# Designing a Minibinder for a WYL Domain-Containing Protein

The target is the WYL domain-containing protein from Desmospora, which may be shown here as a single domain.

Target sequence: MIDETLRQAIRQEVPVQMIYLDQKGCITQRWVRVQSISRADILVYCLHKRAYRRFKRERVLAAALEDWSFSRCGMTGSTGMIGVD

Starting binder design: SAPEILANQVLRNLRKMPPEEVRRFARRFVRDPRVDPRVLRAMIRQLREYARTDPIYARILRIFEEALREAQ

The predicted pose of the binder on its target:
Amino acid sequence: MIDETLRQAIRQEVPVQMIYLDQKGCITQRWVRVQSISRADILVYCLHKRAYRRFKRERVLAAALEDWSFSRCGMTGSTGMIGVD
Amino acid sequence: SAPEILANQVLRNLRKMPPEEVRRFARRFVRDPRVDPRVLRAMIRQLREYARTDPIYARILRIFEEALREAQ
Repeated sequence: MIDETLRQAIRQEVPVQMIYLDQKGCITQRWVRVQSISRADILVYCLHKRAYRRFKRERVLAAALEDWSFSRCGMTGSTGMIGVD
Repeated sequence: SAPEILANQVLRNLRKMPPEEVRRFARRFVRDPRVDPRVLRAMIRQLREYARTDPIYARILRIFEEALREAQ
């Protein structure tokens, strides 16, 4: 699930929100662009810090795309869907 | 939504942790200004739902409620 989200972020070239728990127990939530995923690590560009970081995959607790687009659901939107946002 | 997804994934991870570890996590998480408060709200809402049928999530909910009281 998390790995699938990270791979999707690479494919779509979009940022992902990530919650990371470091080995000292510190929690961070940050926006990143995922550059690569290896067996043990991920390489990301942290948007806020404007720096590359390498994180252990096992310490990534959560990842989510801001994936909303009502255009994907526009199959019946042309028939009276006014202001559907 | 992103807060809902993040909350759910954090909870799945917490379910695998020993209670002592969950308690330490909860105390830090509820106080941490770097965490989006929408994630915490979604997490508590989901915990209340899951706790109805899952005793491990029921314990986690009690741990988070205690941490929230302490953080007040």

Every structure and every outcome below comes from a computer model; nothing here has been measured in a laboratory.

## 1. Positions 2, 5, 12 and 13

The first design changes helix 1 of the starting binder with p.Ala2Ile/p.Ile5Val/p.Arg12Trp/p.Asn13Phe. Its predicted affinity is far lower, so the starting design remains the best design so far. Ile2 gains contacts with target Gln17, Ala64, Leu65 and Glu66, and Val5 still rests on target Ala64. Trp12, however, loses Arg12's contact with target Met1. Phe13 still touches target Leu61 but no longer hydrogen-bonds to its backbone, as the Asn13 side chain does. A likely contributor is that phenylalanine's side chain cannot form that bond, though four mutations came together and none can be singled out.

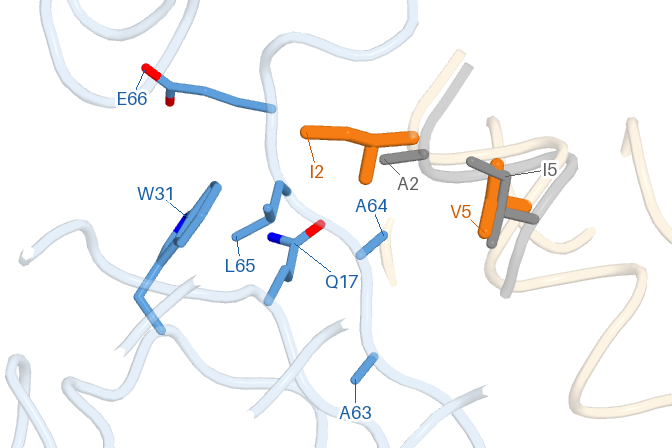
Close-up of p.Ala2Ile/p.Ile5Val, with the old side chains in gray, the new ones in orange and target residues Gln17, Trp31, Ala63, Ala64, Leu65 and Glu66 in blue. Here and below, any dashes link polar atoms that lie close in one sampled model; some don't hold up in repeat predictions, and the text doesn't count them.

## 2. Position 9

The next design carries one mutation in helix 1, p.Gln9Asn. It is predicted to strengthen binding, and becomes the best design so far. Gln9 touches target Met1 and Ala62, and its side chain hydrogen-bonds to the backbone of target Ala63. Asn9 keeps that bond and the Ala62 contact, but exchanges Met1 for target Ile2. Both side chains end in an amide, which probably explains why the bond survives; the contacts do not clearly show where the gain comes from.

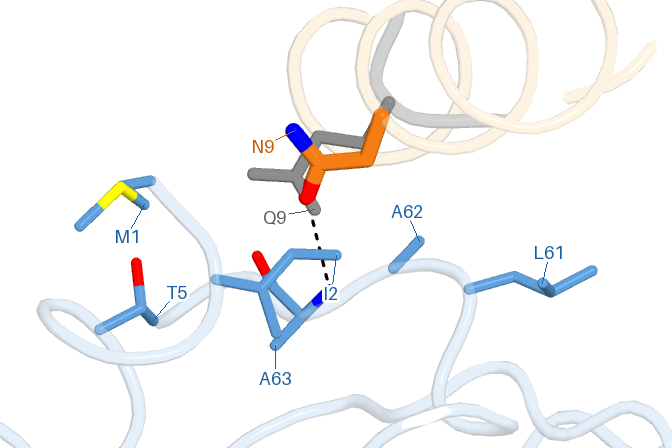
Close-up of p.Gln9Asn, with target residues Met1, Ile2, Thr5, Leu61, Ala62 and Ala63.

## 3. Positions 13, 25, 32 and 34

This design combines p.Asn13Arg in helix 1, p.Phe25Gln in helix 2, and p.Asp32Glu/p.Arg34Ala in the loop that follows. It is expected to be a far weaker binder, and the Asn9 design stays in place. Arg13 touches target Ile27 and Leu61 but gives up the hydrogen bond to Leu61's backbone. Gln25 bonds to the backbones of target Gly25 and Ile27, replacing Phe25's contacts with Leu21, Ile27 and Leu61. Glu32 loses a slight contact with Ile27, and Ala34 cannot replace the Arg34 side chain's bond to the Ile27 backbone. Unchanged Asn9 also loses its Ile2 contact and its bond to Ala63. One plausible factor is the swap of a greasy Phe25 for a polar side chain beside hydrophobic target residues, but the mutations are not separated.

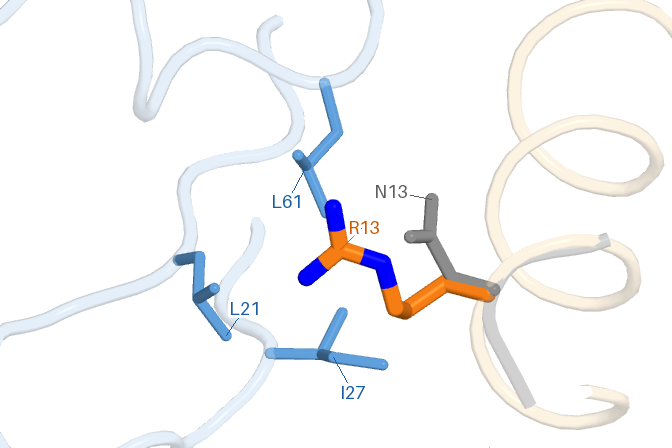
Close-up of p.Asn13Arg, the old binder laid onto the new pose, with target residues Leu21, Ile27 and Leu61.

## 4. Positions 6, 32, 36 and 38

Here p.Leu6Gln in helix 1 joins p.Asp32Met/p.Asp36Phe in the loop and p.Arg38Lys in helix 3. Predicted affinity drops sharply, and the design is set aside. The model cannot place this binder reliably, so there are no new contacts to read. In the best design so far, Leu6 sits against target Gln17, Ile19, Ala62, Ala63 and Ala64, the backbone of Asp36 hydrogen-bonds to target Gln29, Asp32 only grazes Ile27, and Arg38 has no steady contact. Putting a polar glutamine where leucine meets this mostly hydrophobic patch may be costly, though the other three changes could share the blame.

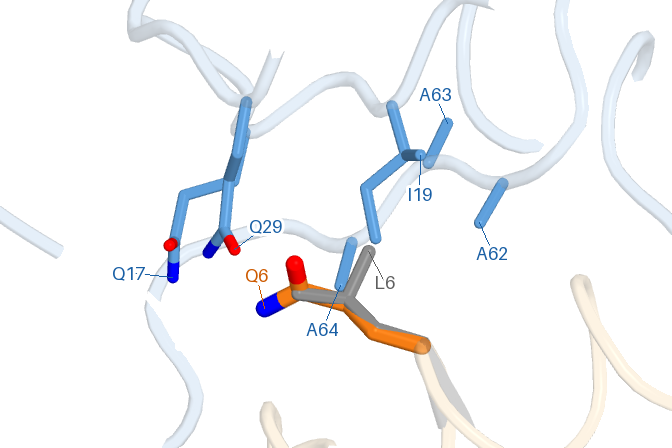
Close-up of p.Leu6Gln, the variant laid onto the earlier design's pose, with target residues Gln17, Ile19, Gln29, Ala62, Ala63 and Ala64.

## 5. Positions 6, 32, 34 and 39

This design makes p.Leu6Ile in helix 1, p.Asp32Ile/p.Arg34Lys in the loop and p.Val39Ile in helix 3. It is predicted to weaken binding, and the Asn9 design is kept. Ile6 retains Leu6's contacts except the one with target Ala63. Ile32 gains firmer contact with target Ile27. Lys34 lightly meets target Gln29, without Arg34's side-chain bond to the Ile27 backbone, while Ile39 loses Val39's slight contact with Ile19. The missing bond at position 34 is a reasonable suspect, since lysine keeps the positive charge but not the interaction; the bundle leaves this unproven.

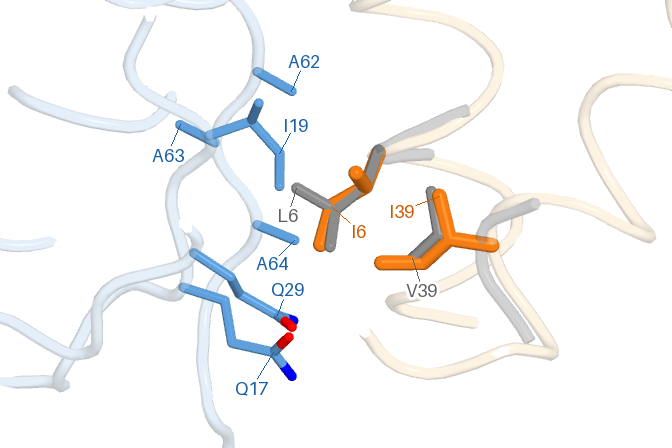
Close-up of p.Leu6Ile/p.Val39Ile, with target residues Gln17, Ile19, Gln29, Ala62, Ala63 and Ala64.

## 6. Positions 2, 9, 28 and 32

Two helix 1 mutations, p.Ala2Tyr/p.Asn9Phe, meet p.Arg28Tyr in helix 2 and p.Asp32Phe in the loop. The result is expected to be a much weaker binder, and is not carried forward. Again the model offers no trustworthy placement. Before the change, Ala2's backbone bonds to target Asp67, Asn9's side chain bonds to the Ala63 backbone, and Arg28's side chain bonds to the backbones of target Lys24 and Gly25. Asp32 has only a light contact with Ile27. Three large aromatic rings and a tyrosine's loss of arginine's charge change much at once; bulk is a possible cause, not an isolated one.

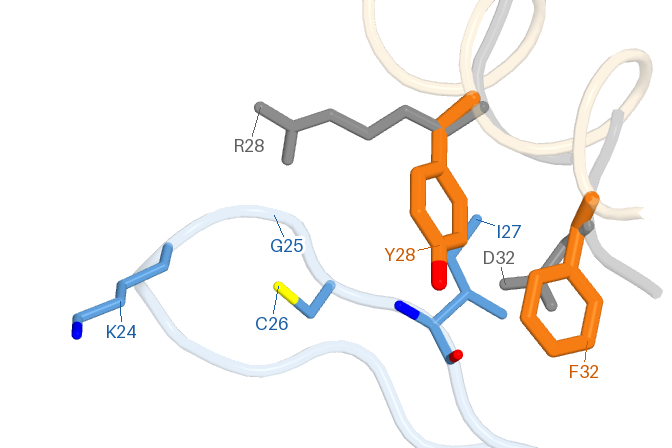
Close-up of p.Arg28Tyr/p.Asp32Phe, the variant laid onto the earlier design's pose, with target residues Lys24, Gly25, Cys26 and Ile27.

## 7. Positions 12 and 32

This design pairs p.Arg12Glu in helix 1 with p.Asp32Arg in the loop. Predicted affinity is higher, and both mutations are carried forward. Neither new side chain has a steady target contact; Arg12 had none either, and Asp32 only a slight one with target Ile27. The visible gains lie nearby: Arg34 rests on target Thr28 and forms a backbone-to-backbone bond with Gln29, and Val35 reaches Ile27. Phe25 loses Leu21. The loop may settle better with Arg32, but the contacts do not settle which mutation helps.

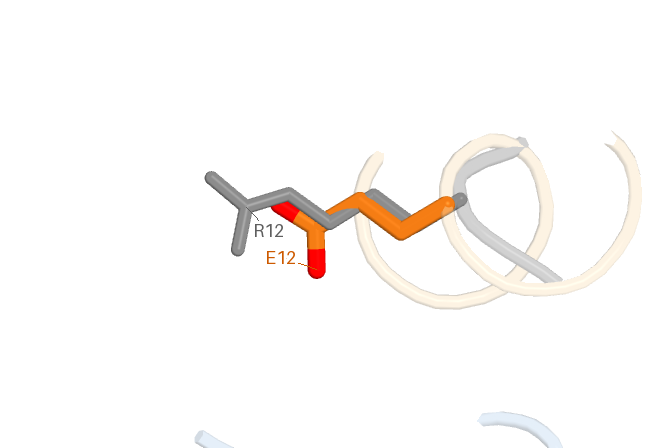
Close-up of p.Arg12Glu, where no target residue is close enough to be drawn.

## 8. Position 28

A single helix 2 mutation, p.Arg28Asn, is made on the new best design so far. Predicted affinity is essentially unchanged, and Arg28 is retained. Asn28 keeps the side-chain bonds to the backbones of target Lys24 and Gly25 and adds contact with Cys26. The binder's own Arg24 gains a bond to target Lys24's backbone, while Val35 loses Thr28 and Gln29. Both side chains can hydrogen-bond, which fits the near-equal result.

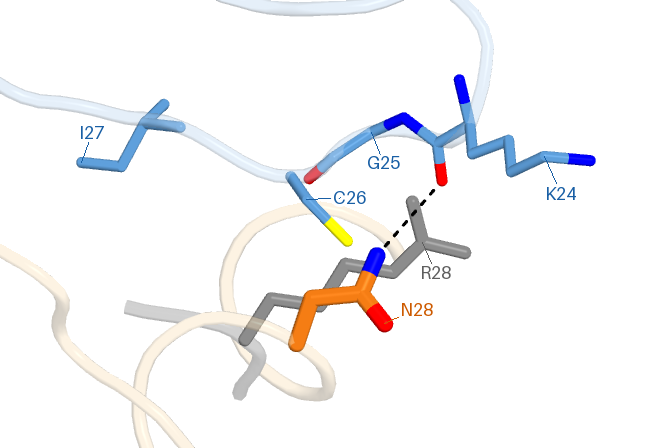
Close-up of p.Arg28Asn, with target residues Lys24, Gly25, Cys26 and Ile27.

## 9. Position 9 again

Helix 1 now receives p.Asn9His alone. It is predicted to diminish binding greatly, so Asn9 stays. Yet His9 shows the same local contacts: target Ile2 and Ala62, plus the side-chain bond to Ala63's backbone. Elsewhere, Phe25 gains Leu21 and Val35 loses Thr28. These contacts do not explain so large a drop.

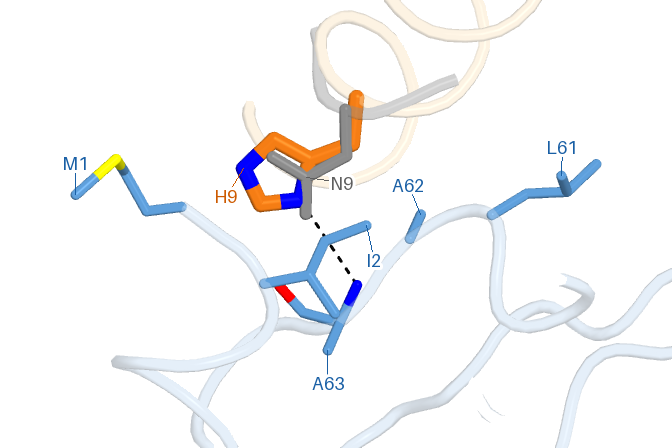
Close-up of p.Asn9His, with target residues Met1, Ile2, Leu61, Ala62 and Ala63.

## 10. Positions 2 and 6

Two helix 1 mutations enlarge side chains, p.Ala2Leu/p.Leu6Trp. The design is expected to be a far weaker binder, and is dropped. No dependable pose emerges. Ala2 had only grazed target Gln17, Ala64, Leu65 and Glu66, whereas Leu6 was nestled against Gln17, Ile19 and Ala62 to Ala64. Tryptophan's bulk may not suit that site, although leucine at position 2 changes too.

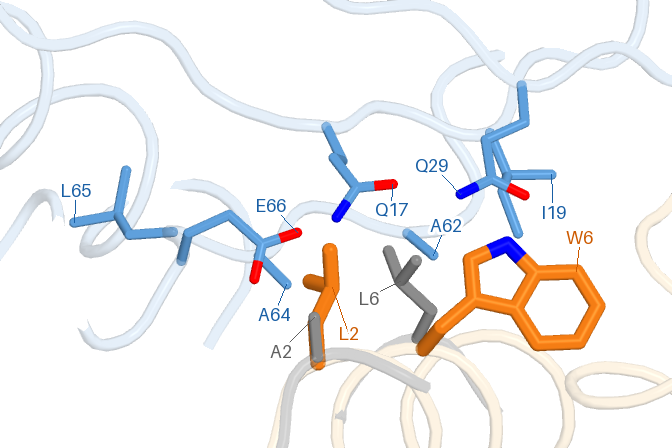
Close-up of p.Leu6Trp/p.Ala2Leu, the variant laid onto the earlier design's pose, with target residues Gln17, Ile19, Gln29, Ala62, Ala64, Leu65 and Glu66.

## 11. Positions 6, 9, 10 and 25

This design has p.Leu6Met/p.Asn9Gln/p.Val10Leu in helix 1 and p.Phe25Leu in helix 2. Predicted affinity is about level, and the best design so far is unchanged. The binder shifts on the target. Met6 keeps Leu6's contacts and adds target Met18; Gln9 retains all of Asn9's; Leu10 adds Leu61 to Ile19. Leu25 keeps Ile27 but loses Leu61, which the binder's Met17 now reaches. Ile5 loses Ala64, and Val35 loses Ile27 and Thr28. All four replacements preserve the broad polar or hydrophobic character of their positions, which may be why gains and losses roughly balance.

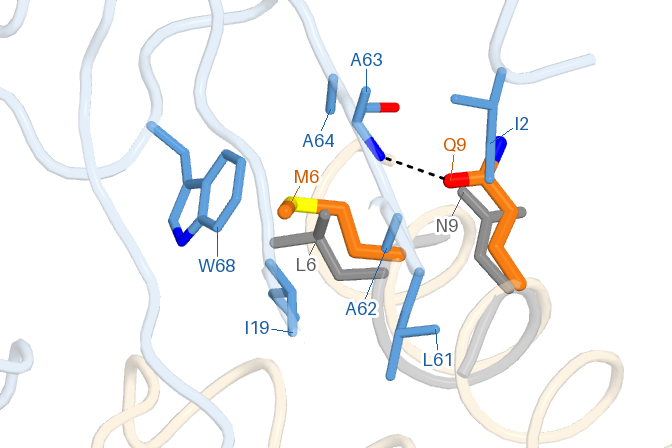
Close-up of p.Leu6Met/p.Asn9Gln, the old binder laid onto the new pose, with target residues Ile2, Ile19, Leu61, Ala62, Ala63, Ala64 and Trp68.

## 12. Positions 29, 32, 59 and 65

The mutations are p.Phe29Ile in helix 2, p.Arg32Asn in the loop and p.Arg59Glu/p.Glu65Leu in helix 4. Together they are predicted to boost binding, and all four enter the best design so far. Ile29 only brushes target Ile27, where Phe29 made fuller contact. Asn32's side chain bonds to the Ile27 backbone; Arg32 had no steady contact. Positions 59 and 65 do not touch the target before or after. Phe25 regains Leu21, while Val35 loses Thr28 and Gln29, and Arg34 lies near the like-charged target Arg30. The new Asn32 bond is the clearest local gain, but it cannot be credited alone.

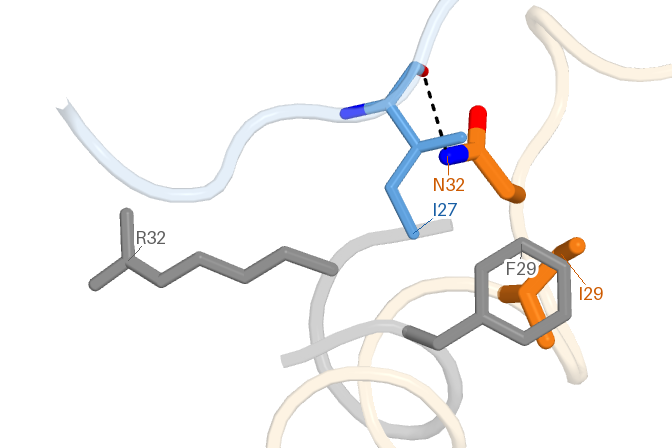
Close-up of p.Phe29Ile/p.Arg32Asn, with target residue Ile27.

## 13. Position 13

One helix 1 mutation, p.Asn13Gly, is tested on that design. It is predicted to weaken binding severely, and Asn13 is kept. The model finds no reliable pose. Asn13 had touched target Leu61 and hydrogen-bonded to its backbone through its side chain. Glycine has no side chain to do either, a likely reason for the loss.

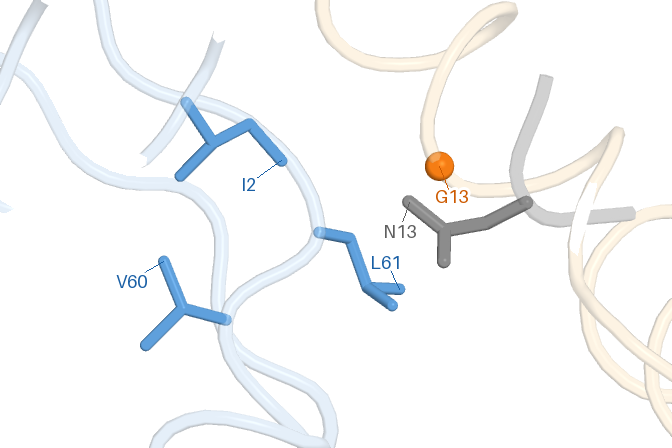
Close-up of p.Asn13Gly, with target residues Ile2, Val60 and Leu61.

## 14. Positions 6, 9, 36 and 38

Here p.Leu6Ala/p.Asn9Phe in helix 1 accompany p.Asp36Ser in the loop and p.Arg38Phe in helix 3. Predicted affinity is far lower, and nothing is carried forward. The binder has no dependable placement. Previously Leu6 met target Gln17 and Ala62 to Ala64, Asn9 touched Ile2 and Ala62 and bonded to Ala63's backbone, and Asp36's backbone bonded to Gln29; Arg38 made no steady contact. Alanine offers less hydrophobic surface than leucine, and phenylalanine cannot copy asparagine's side-chain bond. Either could matter.

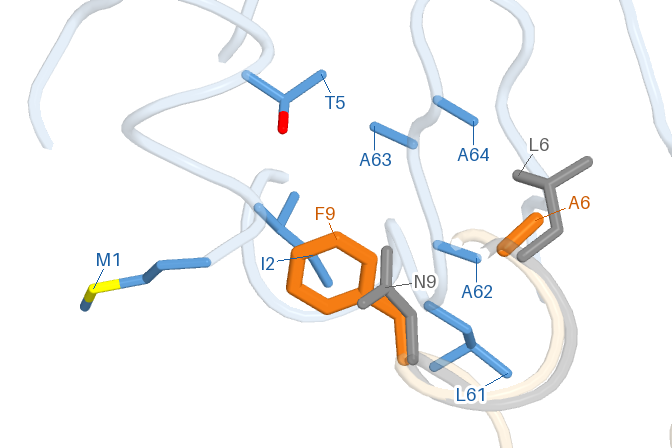
Close-up of p.Asn9Phe/p.Leu6Ala, the variant laid onto the earlier design's pose, with target residues Met1, Ile2, Thr5, Leu61, Ala62, Ala63 and Ala64.

## 15. Position 17

In the loop after helix 1, the only mutation is p.Met17Leu. The design is expected to be a weaker binder, so Met17 remains. Met17 lightly touches target Leu21; Leu17 does not, and neighboring Phe25 also loses its Leu21 contact. Both residues are hydrophobic, so the difference may lie in side-chain shape and reach.

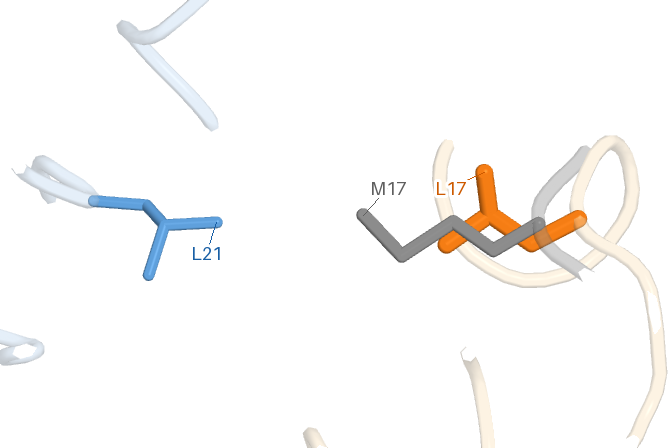
Close-up of p.Met17Leu, with target residue Leu21.

## 16. Positions 13, 25, 32 and 39

This design joins p.Asn13Met in helix 1, p.Phe25Tyr in helix 2, p.Asn32Leu in the loop and p.Val39Ile in helix 3. It is predicted to diminish binding greatly, and is rejected. No reliable pose is found. Asn13 and Asn32 had bonded through their side chains to the backbones of target Leu61 and Ile27; Phe25 had contacted Leu21, Ile27 and Leu61; Val39 had only grazed Ile19 and Gln29. Methionine and leucine cannot replace the two asparagine bonds, a plausible but not isolated cause.

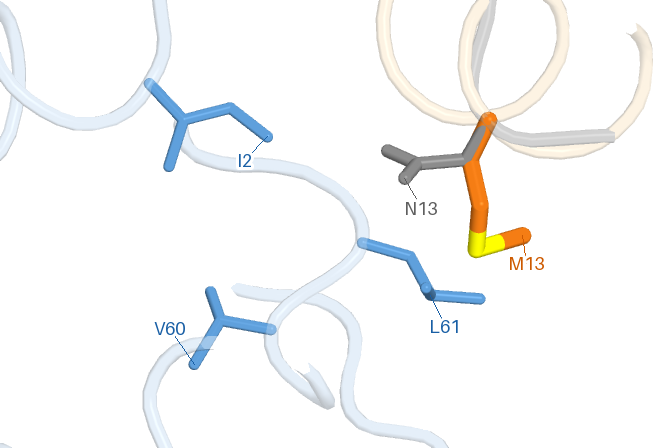
Close-up of p.Asn13Met, the variant laid onto the earlier design's pose, with target residues Ile2, Val60 and Leu61.

## 17. Position 9 once more

The last design tests p.Asn9Gln alone in helix 1. Predicted affinity is about the same, and the best design so far stands. Gln9 loses target Ile2 but keeps Ala62 and the side-chain bond to Ala63's backbone. The shared amide probably accounts for the similarity.

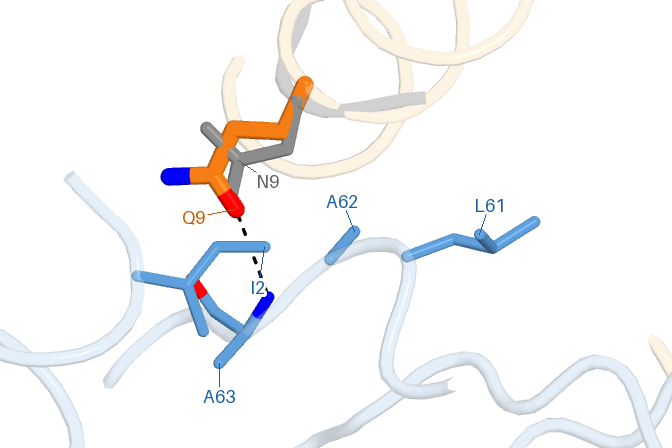
Close-up of p.Asn9Gln, with target residues Ile2, Leu61, Ala62 and Ala63.

## The overall best design

The overall best is the design from section 12. Relative to the start it carries p.Gln9Asn/p.Arg12Glu/p.Phe29Ile/p.Asp32Asn/p.Arg59Glu/p.Glu65Leu, and its predicted affinity is far higher.

Final binder design: SAPEILANNVLENLRKMPPEEVRRFARRIVRNPRVDPRVLRAMIRQLREYARTDPIYAEILRIFLEALREAQ

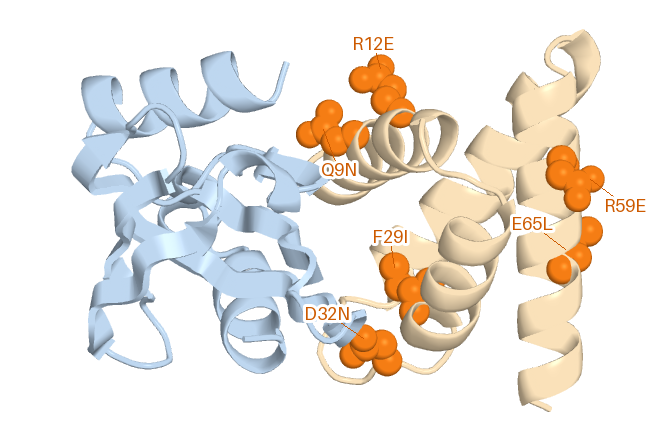
The whole final complex, with the target in pale blue, the binder in pale orange and the side chains that differ from the start as orange spheres.

## What this target wants from a binder

The predictions favor a helix 1 that lays hydrophobic side chains over target Ile19 and Ala62 to Ala64. Leucine serves well at position 6, and methionine is tolerated in a mixed design; glutamine, isoleucine, alanine and tryptophan appear only in designs that lose ground, always with other changes. Ile5 and Val10 complete this surface.

Position 9 favors an amide. Asparagine improves on glutamine in the starting design, yet the two score alike later, so the preference between them is uncertain. Histidine alone is strongly disfavored, despite similar contacts. Position 13 favors asparagine, whose side chain reaches the Leu61 backbone: glycine alone is costly, and phenylalanine, arginine and methionine occur only in losing combinations.

In helix 2, Phe25 suits the hydrophobic group of Leu21, Ile27 and Leu61; leucine is tolerated in combination. Position 28 needs a side chain that can bond to the Lys24 and Gly25 backbones, and arginine and asparagine perform about equally. Met17 is preferred to leucine.

In the loop, Asn32 can bond to the Ile27 backbone, while the hydrophobic replacements tried there all sit in losing combinations. Arg34 and Asp36 are best left alone on present evidence, with Asp36 working through its backbone. Positions 12, 59 and 65 lie off the final interface; their changes accompany gains, but no design shows what each contributes.

The main things to avoid, then, are removing the polar side chains that reach the target's backbone and putting polar or very bulky groups at the Leu6 site.